User: The target is the 4'-phosphopantetheinyl transferase of Lederbergia lenta.

Target sequence: MLPNKQSTGLRIFAVHIGHQLSHQEWDKFILSIPVEDRIRIENYKSWMDRQRTLLGTALVKWSIQKLAIVKQGFRTVRDENGRPYIDGNYSWQGDFNLSHSGEWIVVVFAEKGKVGIDVERIGPLNEAVMEYALTQAEWNIVSRLKDEDKTTQFYEIWTKKEAMYKTGLFPSAIPKSLDTFQMKGLYTHLFYIDPSHPVSVCWDQEKLTCEIVILDREELILYPK

Starting minibinder: MKKNITLDELVIYIAEQLRKYRTYNFDDFPEDVRKEILDIIEENGFTDKEVLGGLIFLSAFFGGSEDDYEEFFKQIKRSR

Predicted structure:
């Protein structure tokens, strides 16, 4: 069976963070990570945030290499909002976006257009996020639901709005002004990577297939090359 | 001091300071930055919930946990 390298659909790669990495395991991943990324990773207080960020960086680099997006060495850098992109003189016309929450890290690649992805671990209703980000219509839908249905709907809306916002297609908009139920010219896909982790993908091209590949974190060890 | 700043502009400004000073602690910001943030919140009448919600929502870009931002905001409240 040959991998389909000529697919024009969305490619989603996901990895579970697993147990806290031992020092020896951590060293295997960190050796291929540039110093500036190591500094950023060390700024996080919790081991889960550090590990999600480390493995997210590794997943992006692994994915770029696997998809043969560039032939030579490459760097990922972050824009003014922290969104990663591929730096340099490359002619790649695509886009990618990364998200992590709870136990999961996800990345999406599109060969053209703009794409956003967001994963959230379902937890308690977050009233601060509701006040900041939800339109009145979205608020009304969530508020009339009860118990688990309310929190589930909230997190599905949250992931959708984050994915939509992360496309970068709405640079002047505040999140509250973006209605996830009225998405002209956008396409979305919602799936659960596990029962507690909704994932939303948003993109601006006509309907594309989504290929989802779940990796073991040990597959992300990139050194030595 | 900036006048007529939107909530989103304030949240983005705070996020920039978190990255610049490599911290999630309000108390670690320089005095002039802390005062500017407090003044903007007061002068524009932003609620604690609004600012916290923005930081959590935009953390998808600049990191941090919900717990980090809850503690950050406790430090803001103690500074008033």
């Amino acid at each position: 069976m040959l991998p389909n390298k000529q697919s024009t659909g969305l490619r989603i790669f996901a990895v579970h963070i697993g147990h806290q990495l031992s020092h020896q395991e951590w060293d295997k991943f960190i050796l291929s990570i540039p110093v500036e990324d190591r500094i950023r990773i060390e700024n996080y207080k919790s081991w889960m945030d550090r590990q999600r960020t480390l493995l997210g960086t590794a997943l992006v680099k692994w994915s770029i290499q696997k998809l043969a997006i560039v032939k030579q060495g490459f760097r990922t850098v972050r824009d003014e909002n922290g969104r990663p992109y591929i730096d340099g003189n490359y002619s790649w016309q695509g886009d990618f976006n990364l998200s992590h929450s709870g136990e999961w890290i996800v990345v999406v690649f599109a060969e053209k257009g703009k794409v956003g992805i967001d994963v959230e671990r379902i937890g308690p209703l977050n009233e601060a996020v509701m006040e900041y980000a939800l339109t009145q219509a979205e608020w009304n839908i969530v508020s009339r639901l009860k118990d688990e249905d309310k929190t589930t709907q909230f997190y599905e809306i949250w992931t959708k709005k984050e994915a939509m916002y992360k496309t970068g297609l709405f640079p002047s908009a505040i999140p509250k002004s973006l209605d996830t139920f009225q998405m002209k010219g956008l396409y979305t896909h919602l799936f659960y990577i596990d029962p507690s982790h909704p994932v939303s993908v948003c993109w601006d091209q006509e309907k594309l297939t989504c290929e989802i590949v779940i990796l073991d974190r040990e597959e992300l060890i990139l050194y030595p090359k | 001091m900036k006048k007529n700043i939107t909530l989103d502009e304030l949240v983005i400004y705070i996020a920039e300071q978190l990255r610049k000073y490599r911290t999630y602690n309000f108390d670690d910001f320089p005095e002039d930055v802390r005062k500017e943030i407090l003044d903007i919140i007061e002068e524009n009448g932003f609620t604690d919930k609004e600012v916290l919600g923005g930081l959590i929502f935009l953390s998808a870009f600049f990191g941090g946990s919900e717990d980090d931002y809850e503690e950050f905001f406790k430090q803001i409240k103690r500074s008033r």

Expert: Every structure and binding outcome here is a computed prediction, not a measurement.

User: What does T47→R do, in a binder loop?

Expert: Predicted affinity increases. T47 only grazes the target's E131, whereas the longer, positively charged arginine forms a salt bridge with it, which probably explains the gain. This mutant becomes the working design.

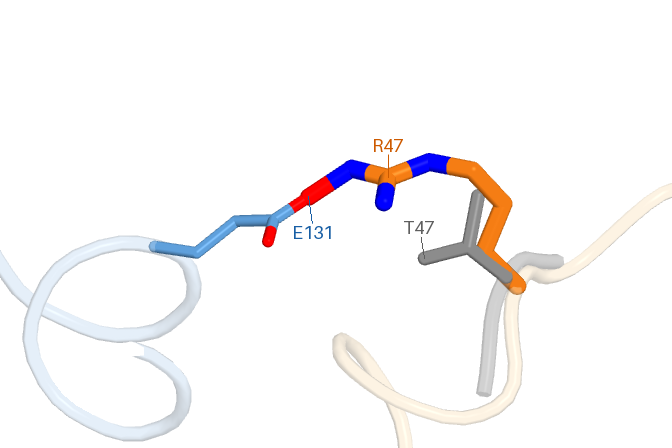
T47→R beside target E131, with the old side chain gray, the new one orange and target residues blue. Only one of the repeated predictions is pictured each time, with dashes for its possible hydrogen bonds; the discussion ignores those that don't recur across predictions.

User: What about R47→N with G53→V, G54→I and F57→L in helix 3?

Expert: The result is a large predicted loss, with no reliable placement on the target. The mutant gives up the charge at 47 and the F57 ring, which sits in a largely aromatic pocket of target Y132, A133, W158, K161, E162, Y165 and P175. It also enlarges two glycines lying close to Y132. Any of these could be responsible, and R47 stays.

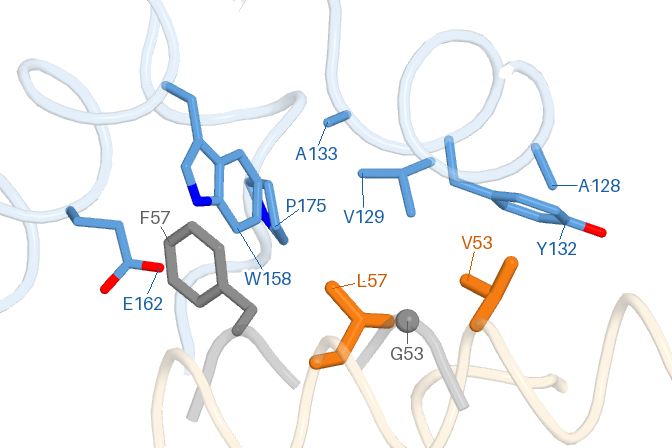
F57→L and G53→V near target A128, V129, Y132, W158 and P175.

User: How do Y24→W, G53→L, G54→V and G64→Y fare?

Expert: Predicted affinity decreases sharply. L53 packs against target A128, V129 and Y132, but V54 makes no consistent contact, W24 loses the old tyrosine's contact with target Y44, and Y64 only brushes target R78. The binder shifts, breaking its salt bridges from R47 to E131 and from K49 to E127. Bulk in place of the glycines may push helix 3 aside, though no substitution is tested alone.

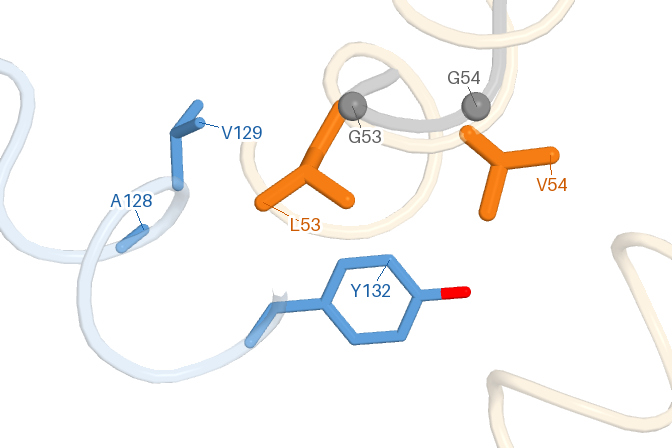
G53→L and G54→V beside target A128, V129 and Y132.

User: And N25→D, E50→M and E66→Y?

Expert: They bring a large predicted loss, and the complex cannot be modelled with confidence. In the working design, N25 and E50 hardly reach the target, while E66 in helix 4 hydrogen-bonds to target N126. Disrupting that bond is one possible cause.

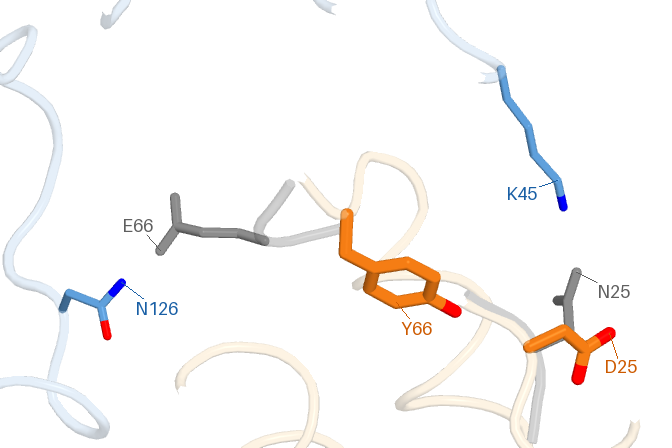
E66→Y and N25→D, overlaid on the earlier design's pose, with target N126 and K45.

User: What happens with F61→R alone, in helix 3?

Expert: Predicted affinity decreases. F61 lies against target N81, R83, Y165 and K166. Arginine keeps only N81, adding a hydrogen bond to its backbone, and the binder's A60 loses touch with K166. In this pose, the new bond apparently cannot repay the lost packing.

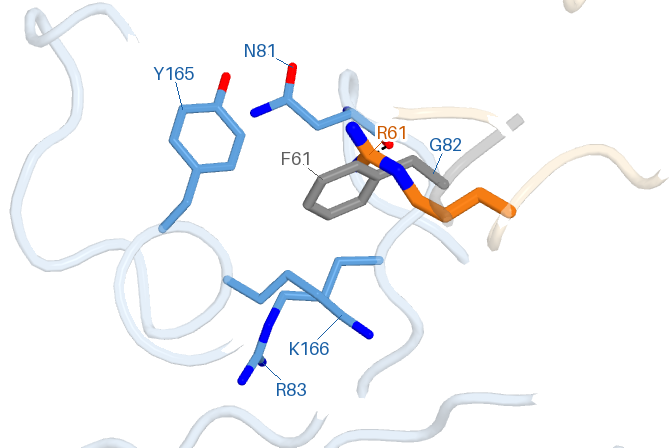
F61→R among target N81, R83, Y165 and K166.

User: What of K49→L, E50→L, L52→N and F62→M, all in helix 3?

Expert: A steep predicted loss follows, and the binder's position becomes uncertain. Leucine cannot reproduce K49's salt bridge with target E127, and polar asparagine replaces the leucine resting on target A128. F62 had also packed against target N81. The individual costs cannot be separated.

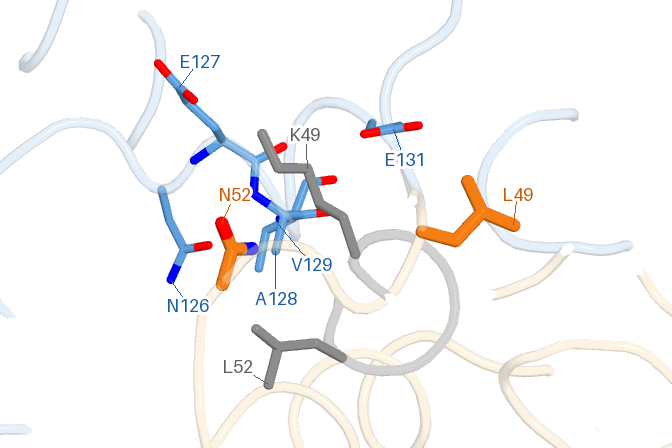
K49→L and L52→N, overlaid on the earlier design's pose, near target E127, A128 and E131.

User: How does F57→Y compare?

Expert: Predicted affinity falls steeply, with no dependable bound structure. Tyrosine adds only a hydroxyl, so the pocket around target Y132, W158 and Y165 may lack room or a hydrogen-bonding partner for it.

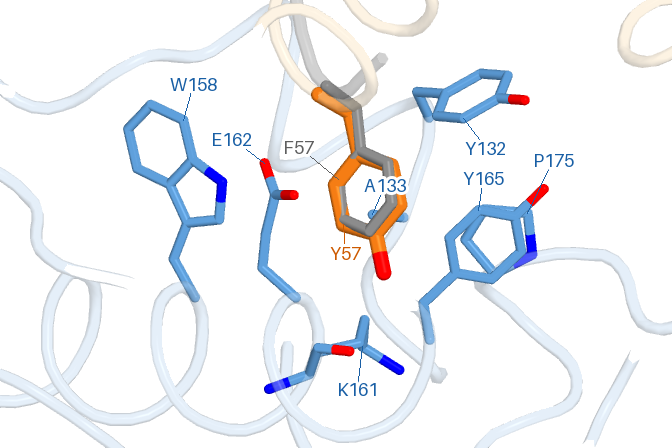
F57→Y with target Y132, W158, E162, Y165 and P175.

User: And F57→A?

Expert: This is also a large predicted loss, again without a trustworthy placement. A methyl group cannot fill the space the ring occupies, which suggests that the current pose relies on that packing.

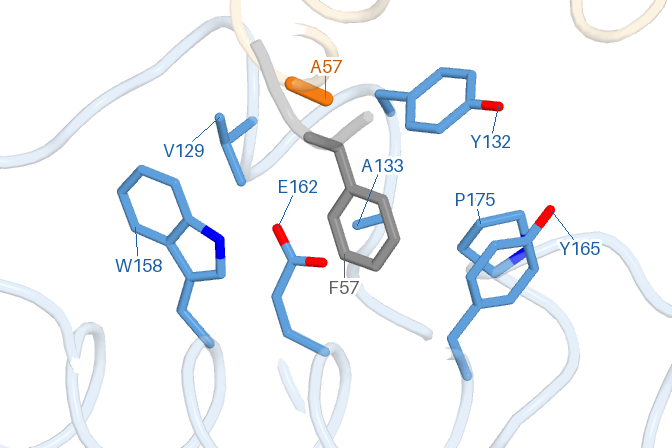
F57→A, overlaid on the earlier design's pose, near target Y132, W158 and Y165.

User: What do D8→V in helix 1, F57→L and E66→T do together?

Expert: Predicted affinity drops heavily, and no convincing complex emerges. Valine cannot make D8's hydrogen bond to target Y132, threonine may be too short to reach target N126, and leucine lacks F57's flat ring. Each is a plausible contributor.

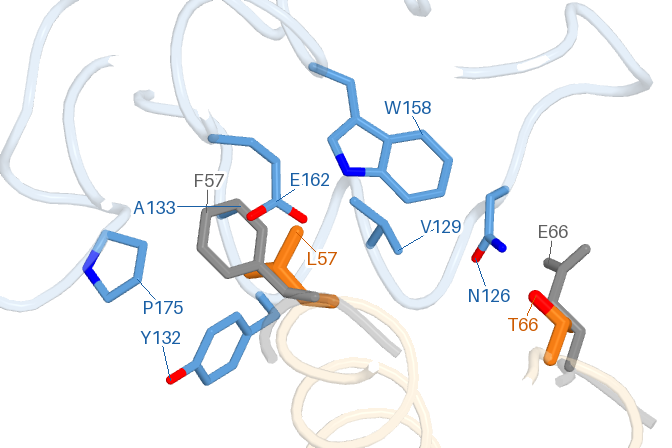
F57→L and E66→T, overlaid on the earlier design's pose, near target N126, Y132 and W158.

User: What about I56→L, F57→A and F61→R, with S65→T in the following loop?

Expert: The combination gives a predicted gain and becomes the working design, although F57→A and F61→R are each unfavorable alone. The binder settles differently. A57 touches only target Y132, while R61 now lies against target Y165 and hydrogen-bonds to the backbone of A173. The binder's L58 picks up target P175, and L56 keeps V129 but leaves W158. T65 has no lasting contact, K49 loses its salt bridge with E127, and L52 leaves A128.

Perhaps removing the ring at 57 lets helix 3 move so that arginine finds new partners. The credit belongs to the four substitutions as a set.

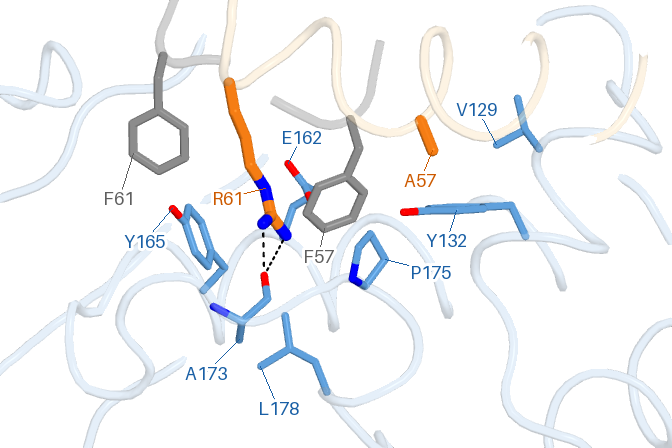
F57→A and F61→R with target Y132, Y165, A173 and P175.

User: What comes of I40→L in helix 2, with K49→R and E50→Q?

Expert: Predicted affinity increases, and all three carry forward into the working design. R49 retains lysine's packing against target A128 and adds a salt bridge to E131, which R47 also engages. L40 stays off the interface, and Q50 skims target Y132 as glutamate did. The new bridge is the likeliest explanation, but it is not tested separately.

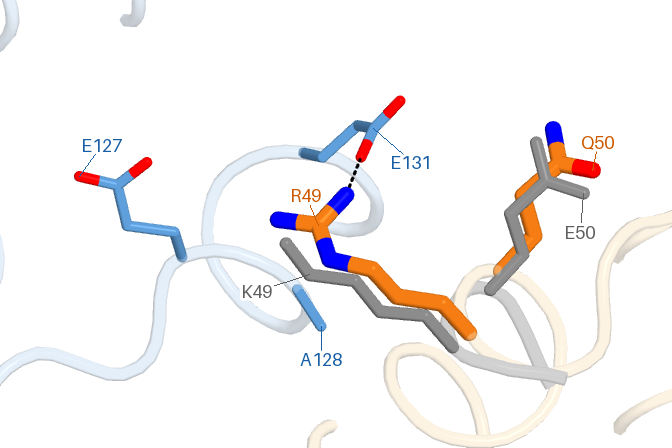
K49→R and E50→Q near target E127, A128 and E131.

User: Does I14→V in helix 1 matter?

Expert: Predicted affinity is essentially unchanged. Neither residue consistently touches the target, and the binder seems to tolerate one less carbon here. The working design keeps I14.

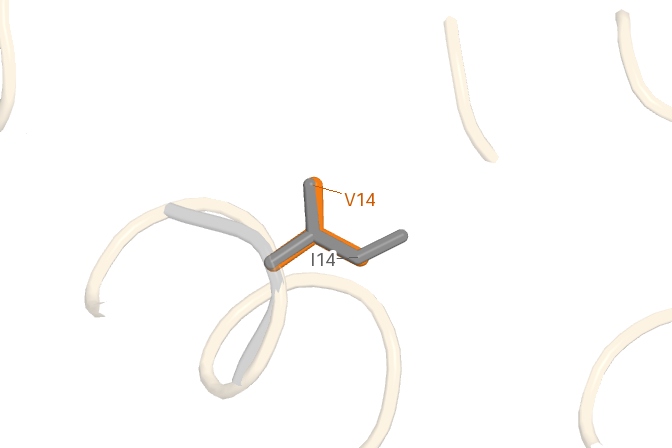
I14→V, with no target residue close enough to draw.

User: And F73→V in helix 4?

Expert: That is a predicted loss. Neither side chain engages the target, so the contacts do not explain it. The ring may support the binder's own fold, and valine is also less suited to a helix.

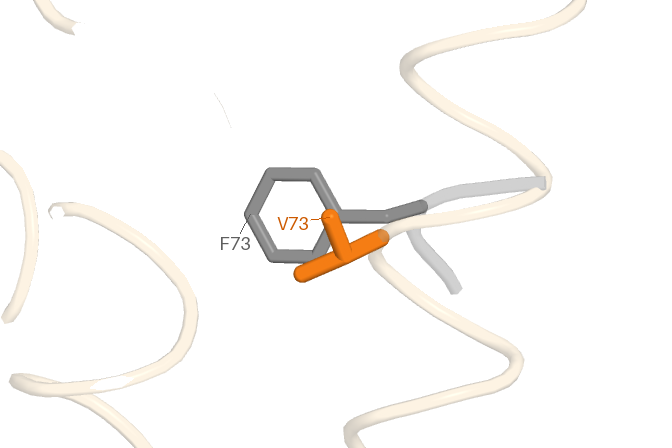
F73→V, with no target residue near enough to show.

User: How about K2→D, E16→K, R61→Q and F73→V?

Expert: Predicted affinity decreases greatly, leaving the binding mode unresolved. Positions 2, 16 and 73 have no stable target contacts, but R61 holds target Y165 and the A173 backbone, which the shorter, neutral glutamine may fail to do. F73→V is already unfavorable alone, so R61→Q cannot take all the blame.

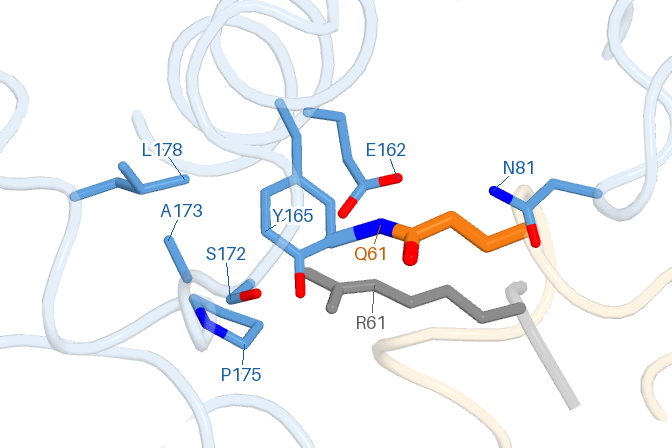
R61→Q near target E162, Y165, A173 and P175.

User: What is the effect of L52→E, S59→A and F72→V?

Expert: Predicted affinity stays about level. E52 packs against target A128, and R61 gains a salt bridge with target E162 and contact with P175, while positions 59 and 72 remain off the interface. These extra contacts bring no clear benefit, so the substitutions are not kept.

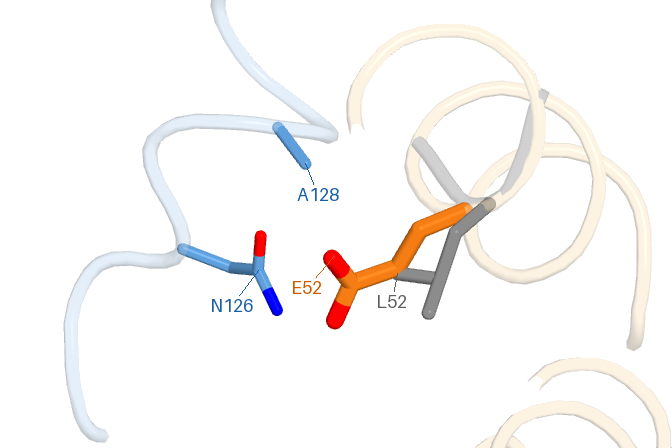
L52→E beside target N126 and A128.

User: Which design comes out best overall?

Expert: The working design, carrying I40→L, T47→R, K49→R, E50→Q, I56→L, F57→A, F61→R and S65→T. It shows a large predicted gain over the start, with a confidently modelled interface.

Final sequence: MKKNITLDELVIYIAEQLRKYRTYNFDDFPEDVRKEILDLIEENGFRDRQVLGGLLALSARFGGTEDDYEEFFKQIKRSR

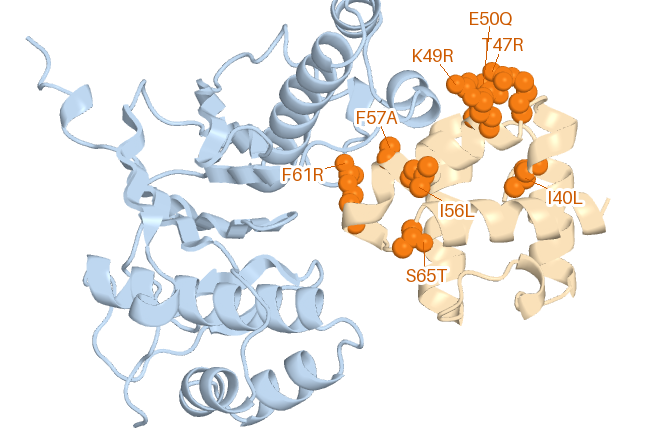
The final complex, with the target pale blue, the binder pale orange and side chains that differ from the start as orange spheres.

User: What does this target want from a binder?

Expert: The predictions favor long, positive side chains at binder positions 47 and 49, both reaching target E131. They favor nonpolar packing from L7 and A57 onto target Y132, from L56 onto V129 and from L58 onto P175. R61 adds packing against Y165 and a bond to the A173 backbone. Hydrogen bonds from D8 to Y132 and from E66 to N126 persist, though their value is never isolated.

Positions 57 and 61 are best chosen together. Two phenylalanines suit the original pose, while alanine and arginine are favored in the shifted one, alongside L56 and T65. The predictions argue against making either change alone, putting tyrosine at 57 in the original pose, or shrinking F73 to valine. Bulky residues at 53 and 54 and glutamine at 61 also look risky, although they appear only in combinations.